# Designing a minibinder against a CdiI immunity protein domain

The target is a CdiI immunity protein domain-containing protein from Amycolatopsis, and the sequence shown may be just one domain of it.

Target sequence: MEDYQRYKLGYFREALTRLTWPAERQQAWLREIGIPYAADELAMEFDDFYADLGRSTGLGEATPALAELDGVLDRMSGEVNAHLWDAEALVTEPDWQRVRDLATAALGVLPDHGR

The binder is a 94-residue minibinder with this starting sequence: GSIIVIRKREAGNPKAKGEPILIPLPSPPPGKRKVLSILITSEEELEEFLEEFSEEDRERIAEVARELLEEIEEIEDEEEASRYNVRITRYRDD

In silico complex, binder last:
């Protein structure tokens, strides 16, 4: 049980790390995982674990930054904002820089393994 | 070890309805990628994805994925239905 939660936290930490990367690095990641056209994959990797970890282990000092990041991603969602989710948007859209800033802040205070 | 995450995906809406379903697997599948993500819309695509998994793991994944495919097929509005697929992502150590 505790090992399973550590694995989930590790995957979540990696997802946060990818959200901090410069746009070109993020685009390379999308190519690596086989979905080169869909920036929403970066947000879904975060969302895969966010609610579960909040419920199971808590997110400690990272909670406020992560809640704000989740809110930004939510406001970016929907048909009106479809243009924000193309891979090129990672380069051109200021919302993605806001995402990077929040992910950086959260990662700096995210609980470590075995804590 | 590894974790399979399965969910309905609507393009451009990562906060879509339905929570992700996490399936822990006891041993990592073979392969070099830490993360592999696939988007499927049909049983045929699902069966192709599952060819490398054990019978036991295949059944666990297939049960969830087929239910989600069926939910998408039940969407009456064809334009709405076309925006959905089933996203299956494998996360592994190493």
């Amino acid at each position: 049980m505790e090992d399973y939660q550590r694995y989930k936290l590790g995957y979540f930490r990696e997802a946060l790390t990818r959200l901090t990367w410069p746009a070109e690095r993020q685009q390379a990641w999308l190519r690596e995982i086989g979905i080169p056209y869909a920036a929403d994959e970066l947000a879904m990797e975060f969302d895969d674990f966010y609610a579960d970890l909040g419920r199971s282990t808590g997110l400690g000092e990272a909670t406020p930054a992560l809640a704000e990041l989740d809110g930004v991603l939510d406001r970016m969602s929907g048909e009106v904002n479809a243009h924000l989710w193309d891979a090129e948007a990672l380069v051109t859209e200021p919302d993605w820089q806001r995402v990077r800033d929040l992910a950086t802040a959260a990662l700096g205070v995210l609980p470590d393994h075995g804590r | 070890g590894s974790i399979i995450v399965i969910r309905k995906r609507e393009a451009g809406n990562p906060k879509a309805k339905g929570e992700p379903i996490l399936i822990p697997l006891p041993s990592p599948p073979p392969g070099k990628r830490k993360v592999l993500s696939i988007l499927i819309t049909s049983e045929e695509e699902l069966e192709e994805f599952l060819e490398e998994f054990s019978e036991e793991d295949r059944e666990r994944i297939a049960e969830v994925a087929r239910e989600l495919l069926e939910e998408i097929e039940e969407i009456e509005d064809e334009e709405e239905a076309s925006r959905y697929n089933v996203r299956i992502t494998r996360y592994r150590d190493d």

The site on the target is mostly helical. It includes an aromatic patch (Tyr4, Tyr7, Tyr11 and Phe49), an acidic stretch around Met44 (Asp40, Glu41, Glu45, Asp47 and Asp48), and a nonpolar patch (Trp29, Ile33 and Ile35).

All structures and binding outcomes here are computed, not measured. Each mutant is made from the current lead, the best design so far, and compared with it.

## Glu10Lys

Glu10, on the binder's first strand, only grazes target Asp40. Is Glu10Lys predicted to let the binder engage the target more strongly?

Prediction: No, about as strongly. Lysine forms a salt bridge with target Glu79, but this peripheral pairing seems to add little. The starting design remains the lead.

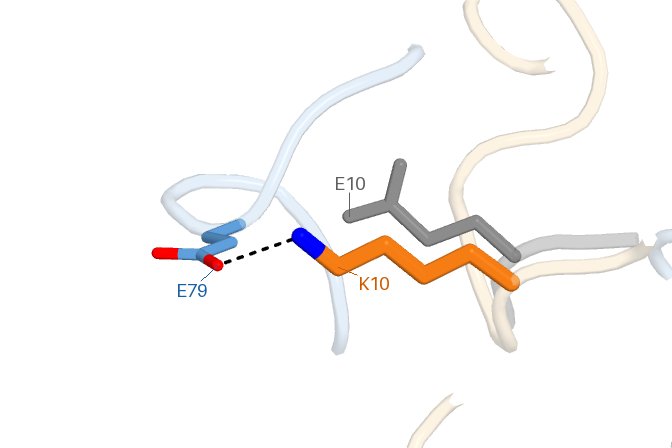
Glu10Lys beside target Glu79, with the old side chain in gray, the new one in orange and target residues in blue. Only one of the repeated predictions is pictured each time, with dashes for its possible hydrogen bonds; the text goes by what most predictions agree on, which may be fewer bonds.

## Arg9Lys

Consider Arg9Lys, also on the first strand. The arginine pairs with target Asp40 and rests against Met44. Does the change raise, lower or preserve predicted binding?

Prediction: Preserves it. Lysine loses the salt bridge but lies against both residues, suggesting that this bridge is dispensable. The lead stays.

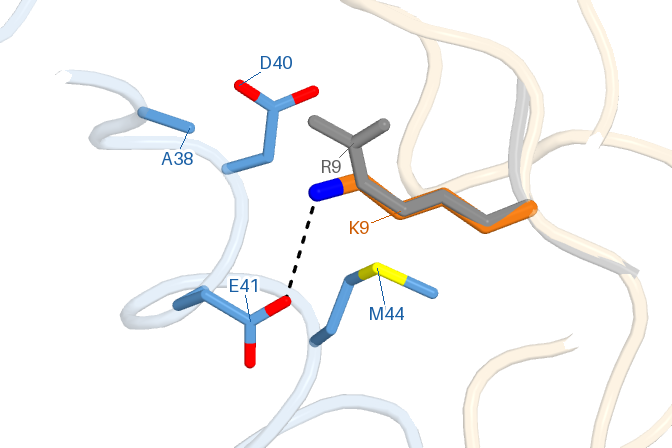
Arg9Lys with target Ala38, Asp40, Glu41 and Met44.

## Arg87Lys

Arg87, on the binder's fourth strand, forms salt bridges with target Glu41 and Asp48 and leans on Met44. Should Arg87Lys be considered a predicted gain-of-binding variant?

Prediction: No, it loses a great deal of binding and is dropped. Lysine keeps the same partners, so its own contacts do not explain the loss. Nearby, binder Tyr91 loses hydrogen bonds to target Tyr11 and Asp48, hinting that arginine's broad guanidinium group helps organize its surroundings.

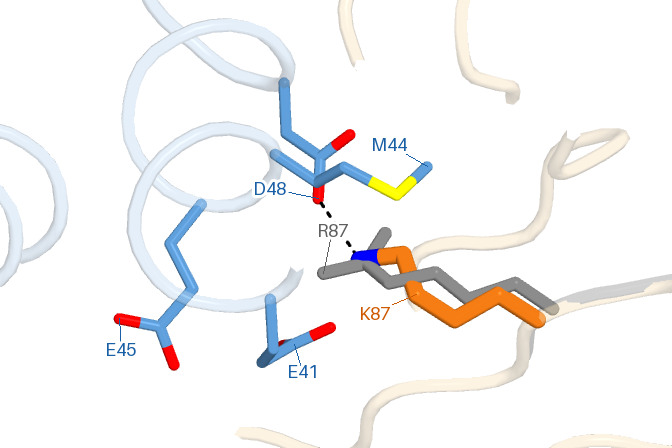
Arg87Lys with target Glu41, Met44, Glu45 and Asp48.

## Val5His

Val5, on the binder's first strand, sits against target Asp48 and Phe49. Is Val5His expected to strengthen the interaction?

Prediction: No, it weakens it, and valine stays. Histidine holds on to Phe49 alone, while binder Leu22 loses that ring and binder Ile3 loses target Tyr11. The larger, polar side chain probably disturbs a snug nonpolar cluster.

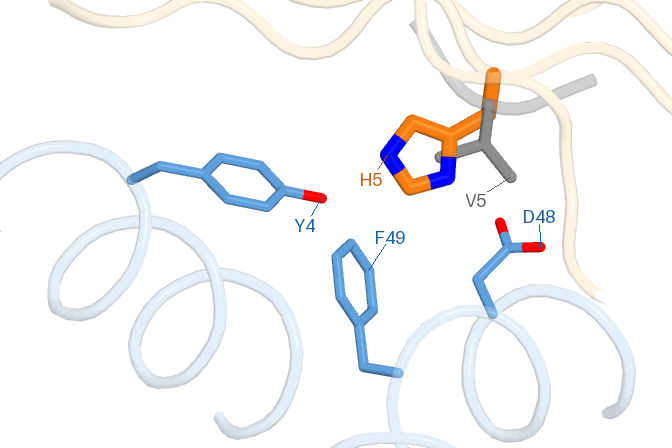
Val5His with target Tyr4, Asp48 and Phe49.

## Val5Lys

Consider Val5Lys, which puts a positive charge where valine meets target Asp48 and Phe49. Does predicted binding rise, fall or hold?

Prediction: It falls, and the change is dropped. Lysine forms salt bridges with target Glu45 and Asp48, but neither it nor binder Leu22 now packs against Phe49. As with histidine, disturbing the nonpolar cluster seems costly, and the charge pairs do not compensate.

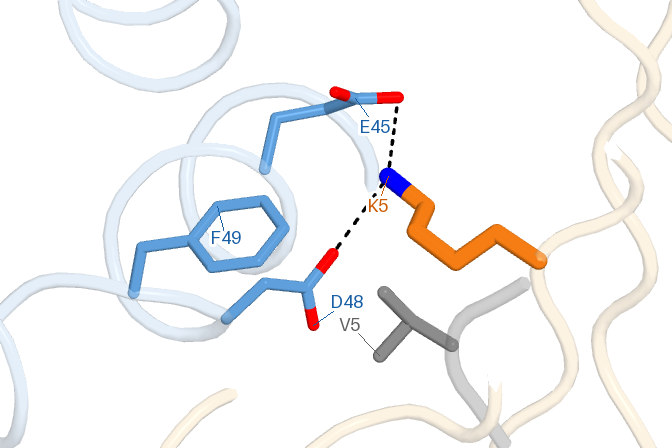
Val5Lys with target Glu45, Asp48 and Phe49.

## Ser37Trp

Ser37, on the binder's third strand, hydrogen-bonds to target Glu41. Should Ser37Trp count as a gain in modelled binding?

Prediction: No, it loses binding, so serine stays. Tryptophan still bonds to Glu41 and adds packing with target Trp29 and Ile33. However, binder Val35 loses Trp29 and binder Leu39 loses target Ile35, so the large ring may be displacing its neighbors.

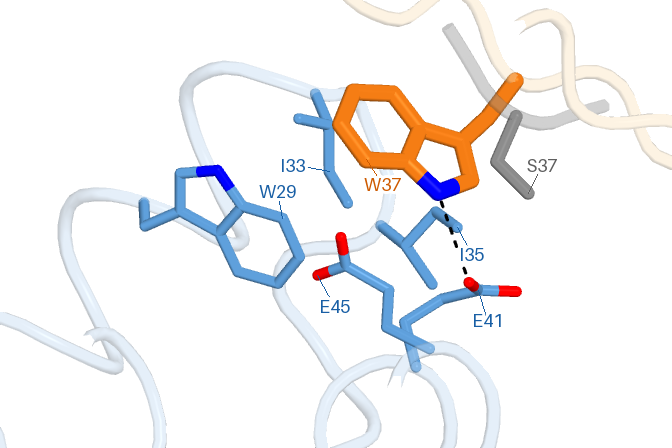
Ser37Trp with target Trp29, Ile33, Ile35, Glu41 and Glu45.

## Arg7Glu

Arg7, on the binder's first strand, lies against target Met44 and pairs with Asp47 and Asp48. Is Arg7Glu predicted to let the binder engage more strongly?

Prediction: No, far less strongly, and it is dropped. Glutamate loses the salt bridges and brings a negative charge close to Asp48. The binder shifts position and its Val5 loses contact, probably through repulsion from the acidic stretch.

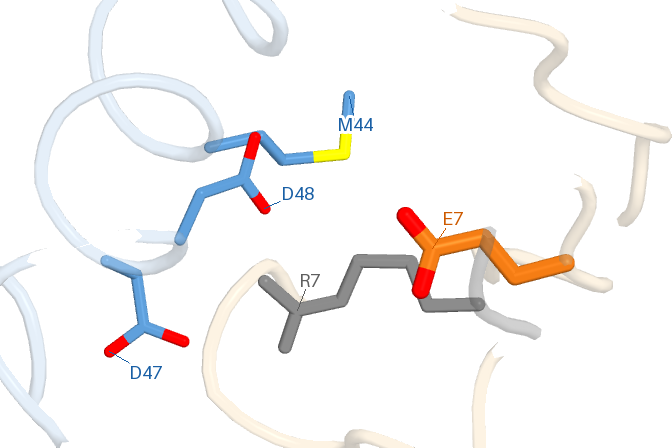
Arg7Glu with target Met44, Asp47 and Asp48.

## Arg87Asn

Consider Arg87Asn, which shortens and neutralizes the side chain touching target Glu41, Met44 and Asp48. Does it raise, lower or preserve computed binding?

Prediction: Lowers it, so arginine stays. Asparagine only brushes Glu41 and Met44, and binder Arg7 trades target Asp47 for Glu41. The position seems to need arginine specifically, although the contacts do not explain why lysine fares worse still.

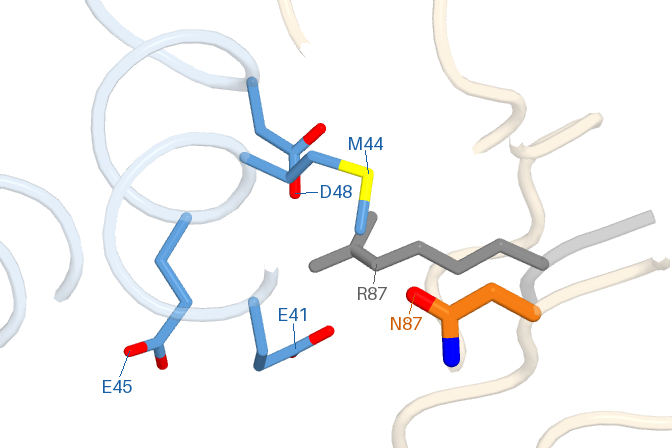
Arg87Asn with target Glu41, Met44, Glu45 and Asp48.

## Arg33Glu

Arg33, in a binder loop, makes only glancing contact with target Glu32 and Ile33. Should Arg33Glu be considered a predicted gain?

Prediction: No, binding is neutral, and the lead stays. Glutamate has no lasting contact with the target. Charge reversal is probably tolerated because the arginine contributes so little.

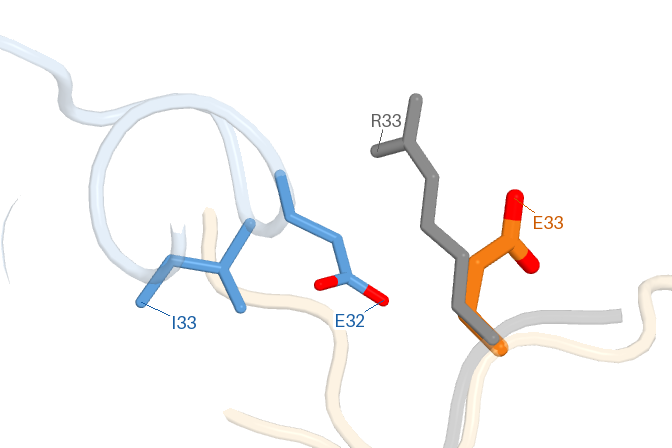
Arg33Glu with target Glu32 and Ile33.

## Tyr91Asn

Tyr91, on the binder's fourth strand, packs against target Tyr11, Asp48 and Phe49. It also hydrogen-bonds to Asp48 and, through its backbone, to Tyr11. Is Tyr91Asn expected to tighten binding?

Prediction: No, it loosens it, and tyrosine stays. Asparagine keeps the Tyr11 contacts but loses Asp48 and Phe49. It is probably too short to span the aromatic and acidic regions.

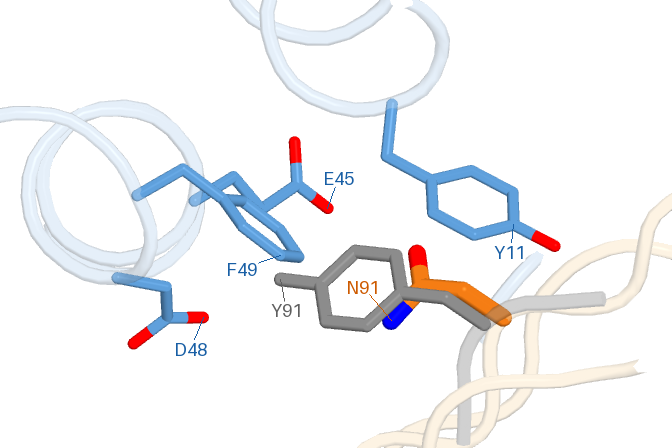
Tyr91Asn with target Tyr11, Glu45, Asp48 and Phe49.

## Glu19Gln

Consider Glu19Gln, in a binder loop where glutamate forms a salt bridge with target Arg55. Does predicted binding rise, fall or hold?

Prediction: It holds, and the lead stays. Glutamine gives up the bridge and merely skims target Ala51, suggesting that this outlying charge pair is worth little.

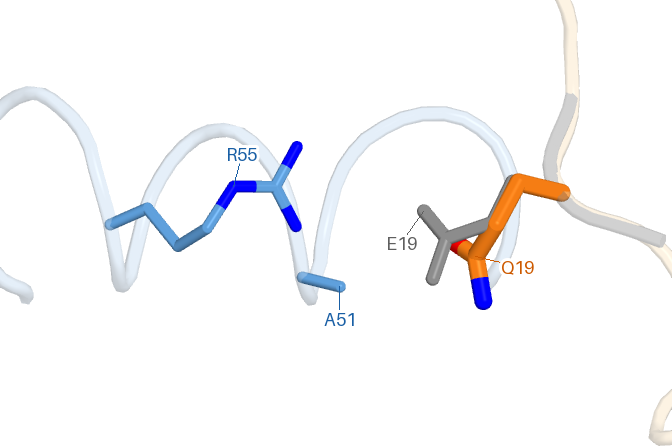
Glu19Gln with target Ala51 and Arg55.

## Val35Phe

Val35, on the binder's third strand, nestles against target Trp29 and Ile33. Should Val35Phe count as a gain in computed binding?

Prediction: No, it loses binding and is dropped. Despite its size, phenylalanine hardly reaches either residue, probably because the ring cannot fit where valine sits.

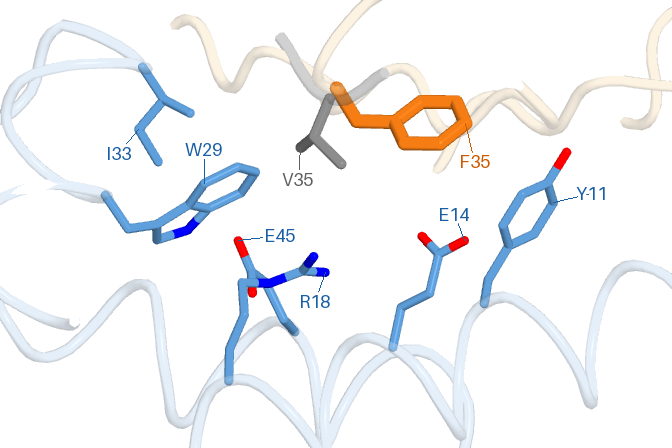
Val35Phe with target Tyr11, Glu14, Arg18, Trp29, Ile33 and Glu45.

## Val35Ile

Val35Ile adds a single carbon to the side chain touching target Trp29 and Ile33. Is it predicted to let the binder engage more strongly?

Prediction: No, less strongly, so valine stays. Isoleucine keeps Trp29 but loses Ile33. Together with phenylalanine, this points to a tight limit on size.

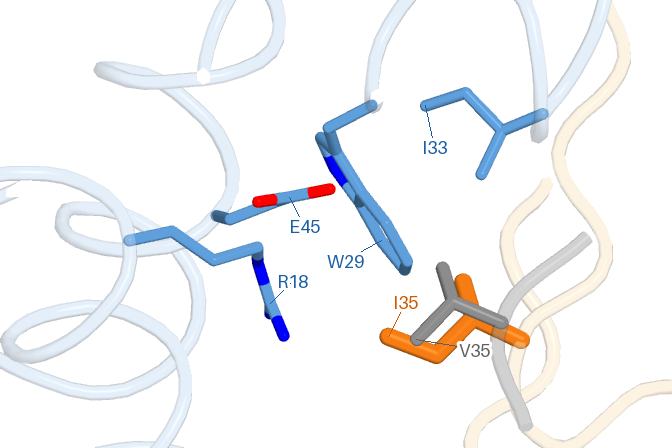
Val35Ile with target Arg18, Trp29, Ile33 and Glu45.

## Gly1His

Consider Gly1His, at the binder's N-terminus, where glycine just grazes target Tyr11. Does it raise, lower or preserve predicted binding?

Prediction: Raises it, and this mutant becomes the current lead. Histidine packs against target Tyr7 and hydrogen-bonds to it. Its ring probably extends the interface along the aromatic patch, where glycine has no side chain to offer.

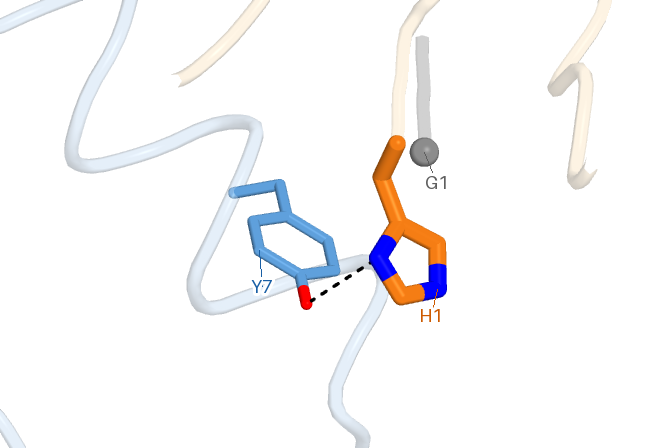
Gly1His with target Tyr7.

## Ile3Leu

Ile3, on the binder's first strand, fits against target Tyr4, Lys8 and Tyr11. Should Ile3Leu be considered a predicted gain-of-binding variant?

Prediction: No, binding drops sharply, and isoleucine stays. Leucine keeps Tyr11 but trades Tyr4 and Lys8 for Phe49, which binder Val5 loses. The side chains are the same size, so shape is the likely cause: isoleucine branches nearer the backbone, which also suits a strand.

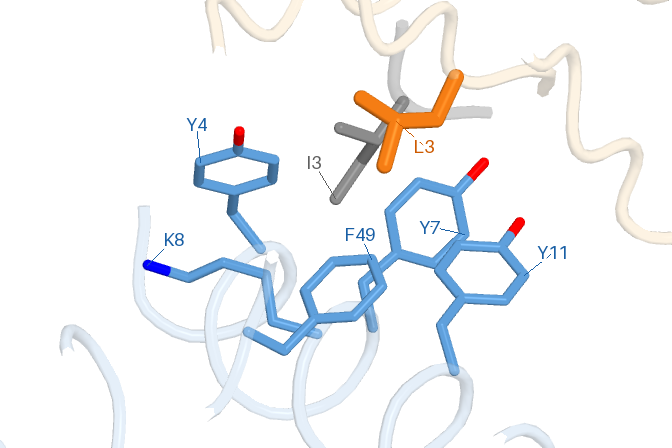
Ile3Leu with target Tyr4, Tyr7, Lys8, Tyr11 and Phe49.

## Ser37Val

Ser37Val removes the binder hydroxyl that bonds to target Glu41. Is it expected to make the binder engage more strongly?

Prediction: No, about as strongly, and the lead stays. Valine packs against target Ile33 and Ile35, which may offset the lost bond. Unlike tryptophan, it seems small enough to leave its neighbors in place.

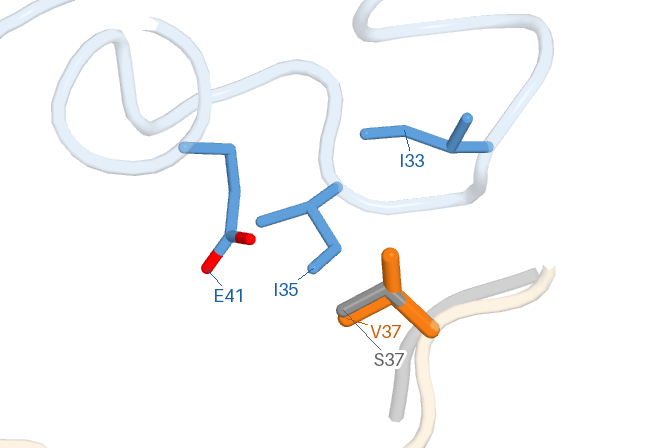
Ser37Val with target Ile33, Ile35 and Glu41.

## Glu19Asp

Consider Glu19Asp. In the current lead, this loop glutamate makes only faint contact with target Arg55. Does modelled binding rise, fall or hold?

Prediction: It holds, and glutamate stays. Aspartate forms a salt bridge with Arg55, but as with glutamine, the presence or absence of this pair seems to matter little.

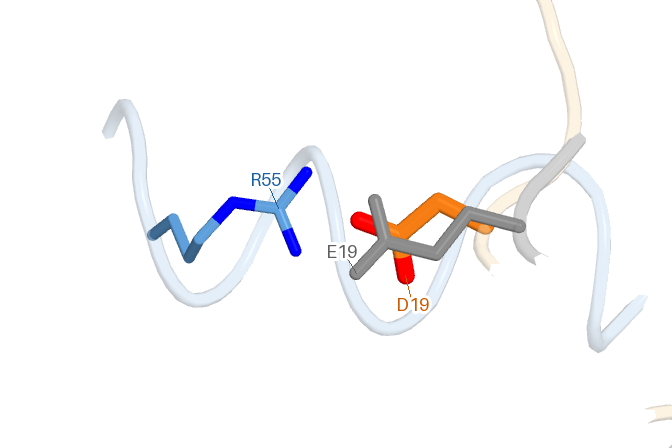
Glu19Asp with target Arg55.

## Pro26Lys

Pro26 lies in a binder loop and has no lasting contact with the target. Should Pro26Lys be considered a predicted gain-of-binding variant?

Prediction: Yes, it gains binding and becomes the current lead. Lysine makes no lasting contact either, so direct contacts do not explain the gain. Binder His1 loses its hydrogen bond to target Tyr7 but gains packing with Asp3 and a backbone bond to Tyr11. A looser loop or added positive charge near an acidic target might contribute.

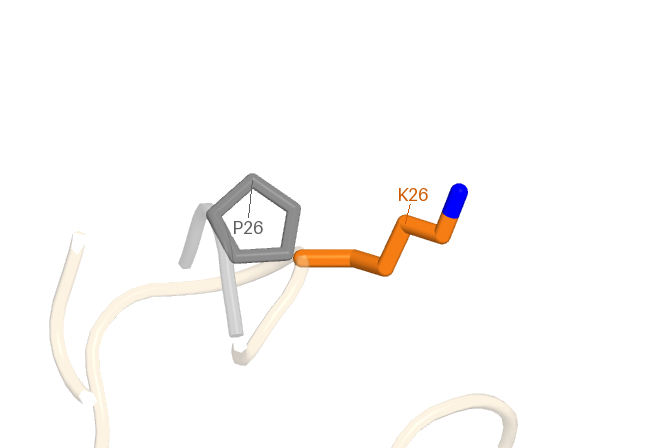
Pro26Lys, with no target residue close enough to be drawn.

## The final design

The best design overall is Gly1His/Pro26Lys. It is predicted to bind better than the starting design, and its interface is modelled with confidence.

Final sequence: HSIIVIRKREAGNPKAKGEPILIPLKSPPPGKRKVLSILITSEEELEEFLEEFSEEDRERIAEVARELLEEIEEIEDEEEASRYNVRITRYRDD

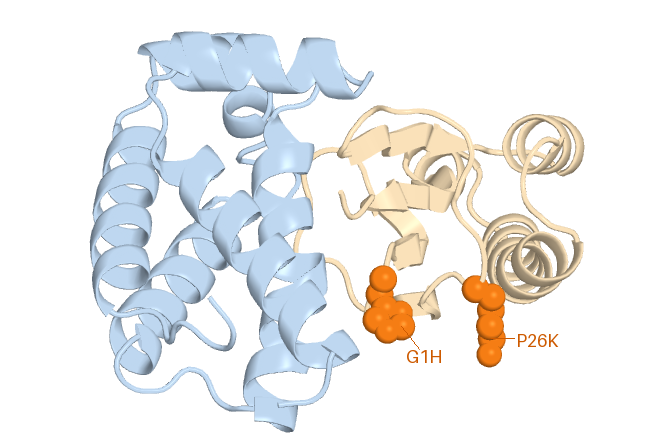
The final complex, with the target in pale blue, the binder in pale orange and the side chains of Gly1His/Pro26Lys as orange spheres.

## What this target wants from a binder

At the target's acidic stretch, the predictions favor arginine at binder positions 7 and 87, both pairing with target Asp48 and resting on Met44. They argue against a negative charge at 7, and against even lysine at 87.

At the aromatic patch, they favor a close fit: isoleucine at binder position 3, valine at 5, and tyrosine at 91 to reach both target Phe49 and Asp48. Histidine at position 1 extends this surface. Leucine at 3, larger polar residues at 5 and a short side chain at 91 are best avoided.

Beside target Trp29 and Ile33, the predictions favor small side chains, with valine at binder position 35 and serine or valine at 37. Added bulk is disfavored at both.

Binder positions 9, 10, 19 and 33 tolerate the changes tried, and making or breaking their salt bridges has little predicted effect. Away from the contact surface, the predictions favor lysine over proline at 26, for reasons that remain uncertain.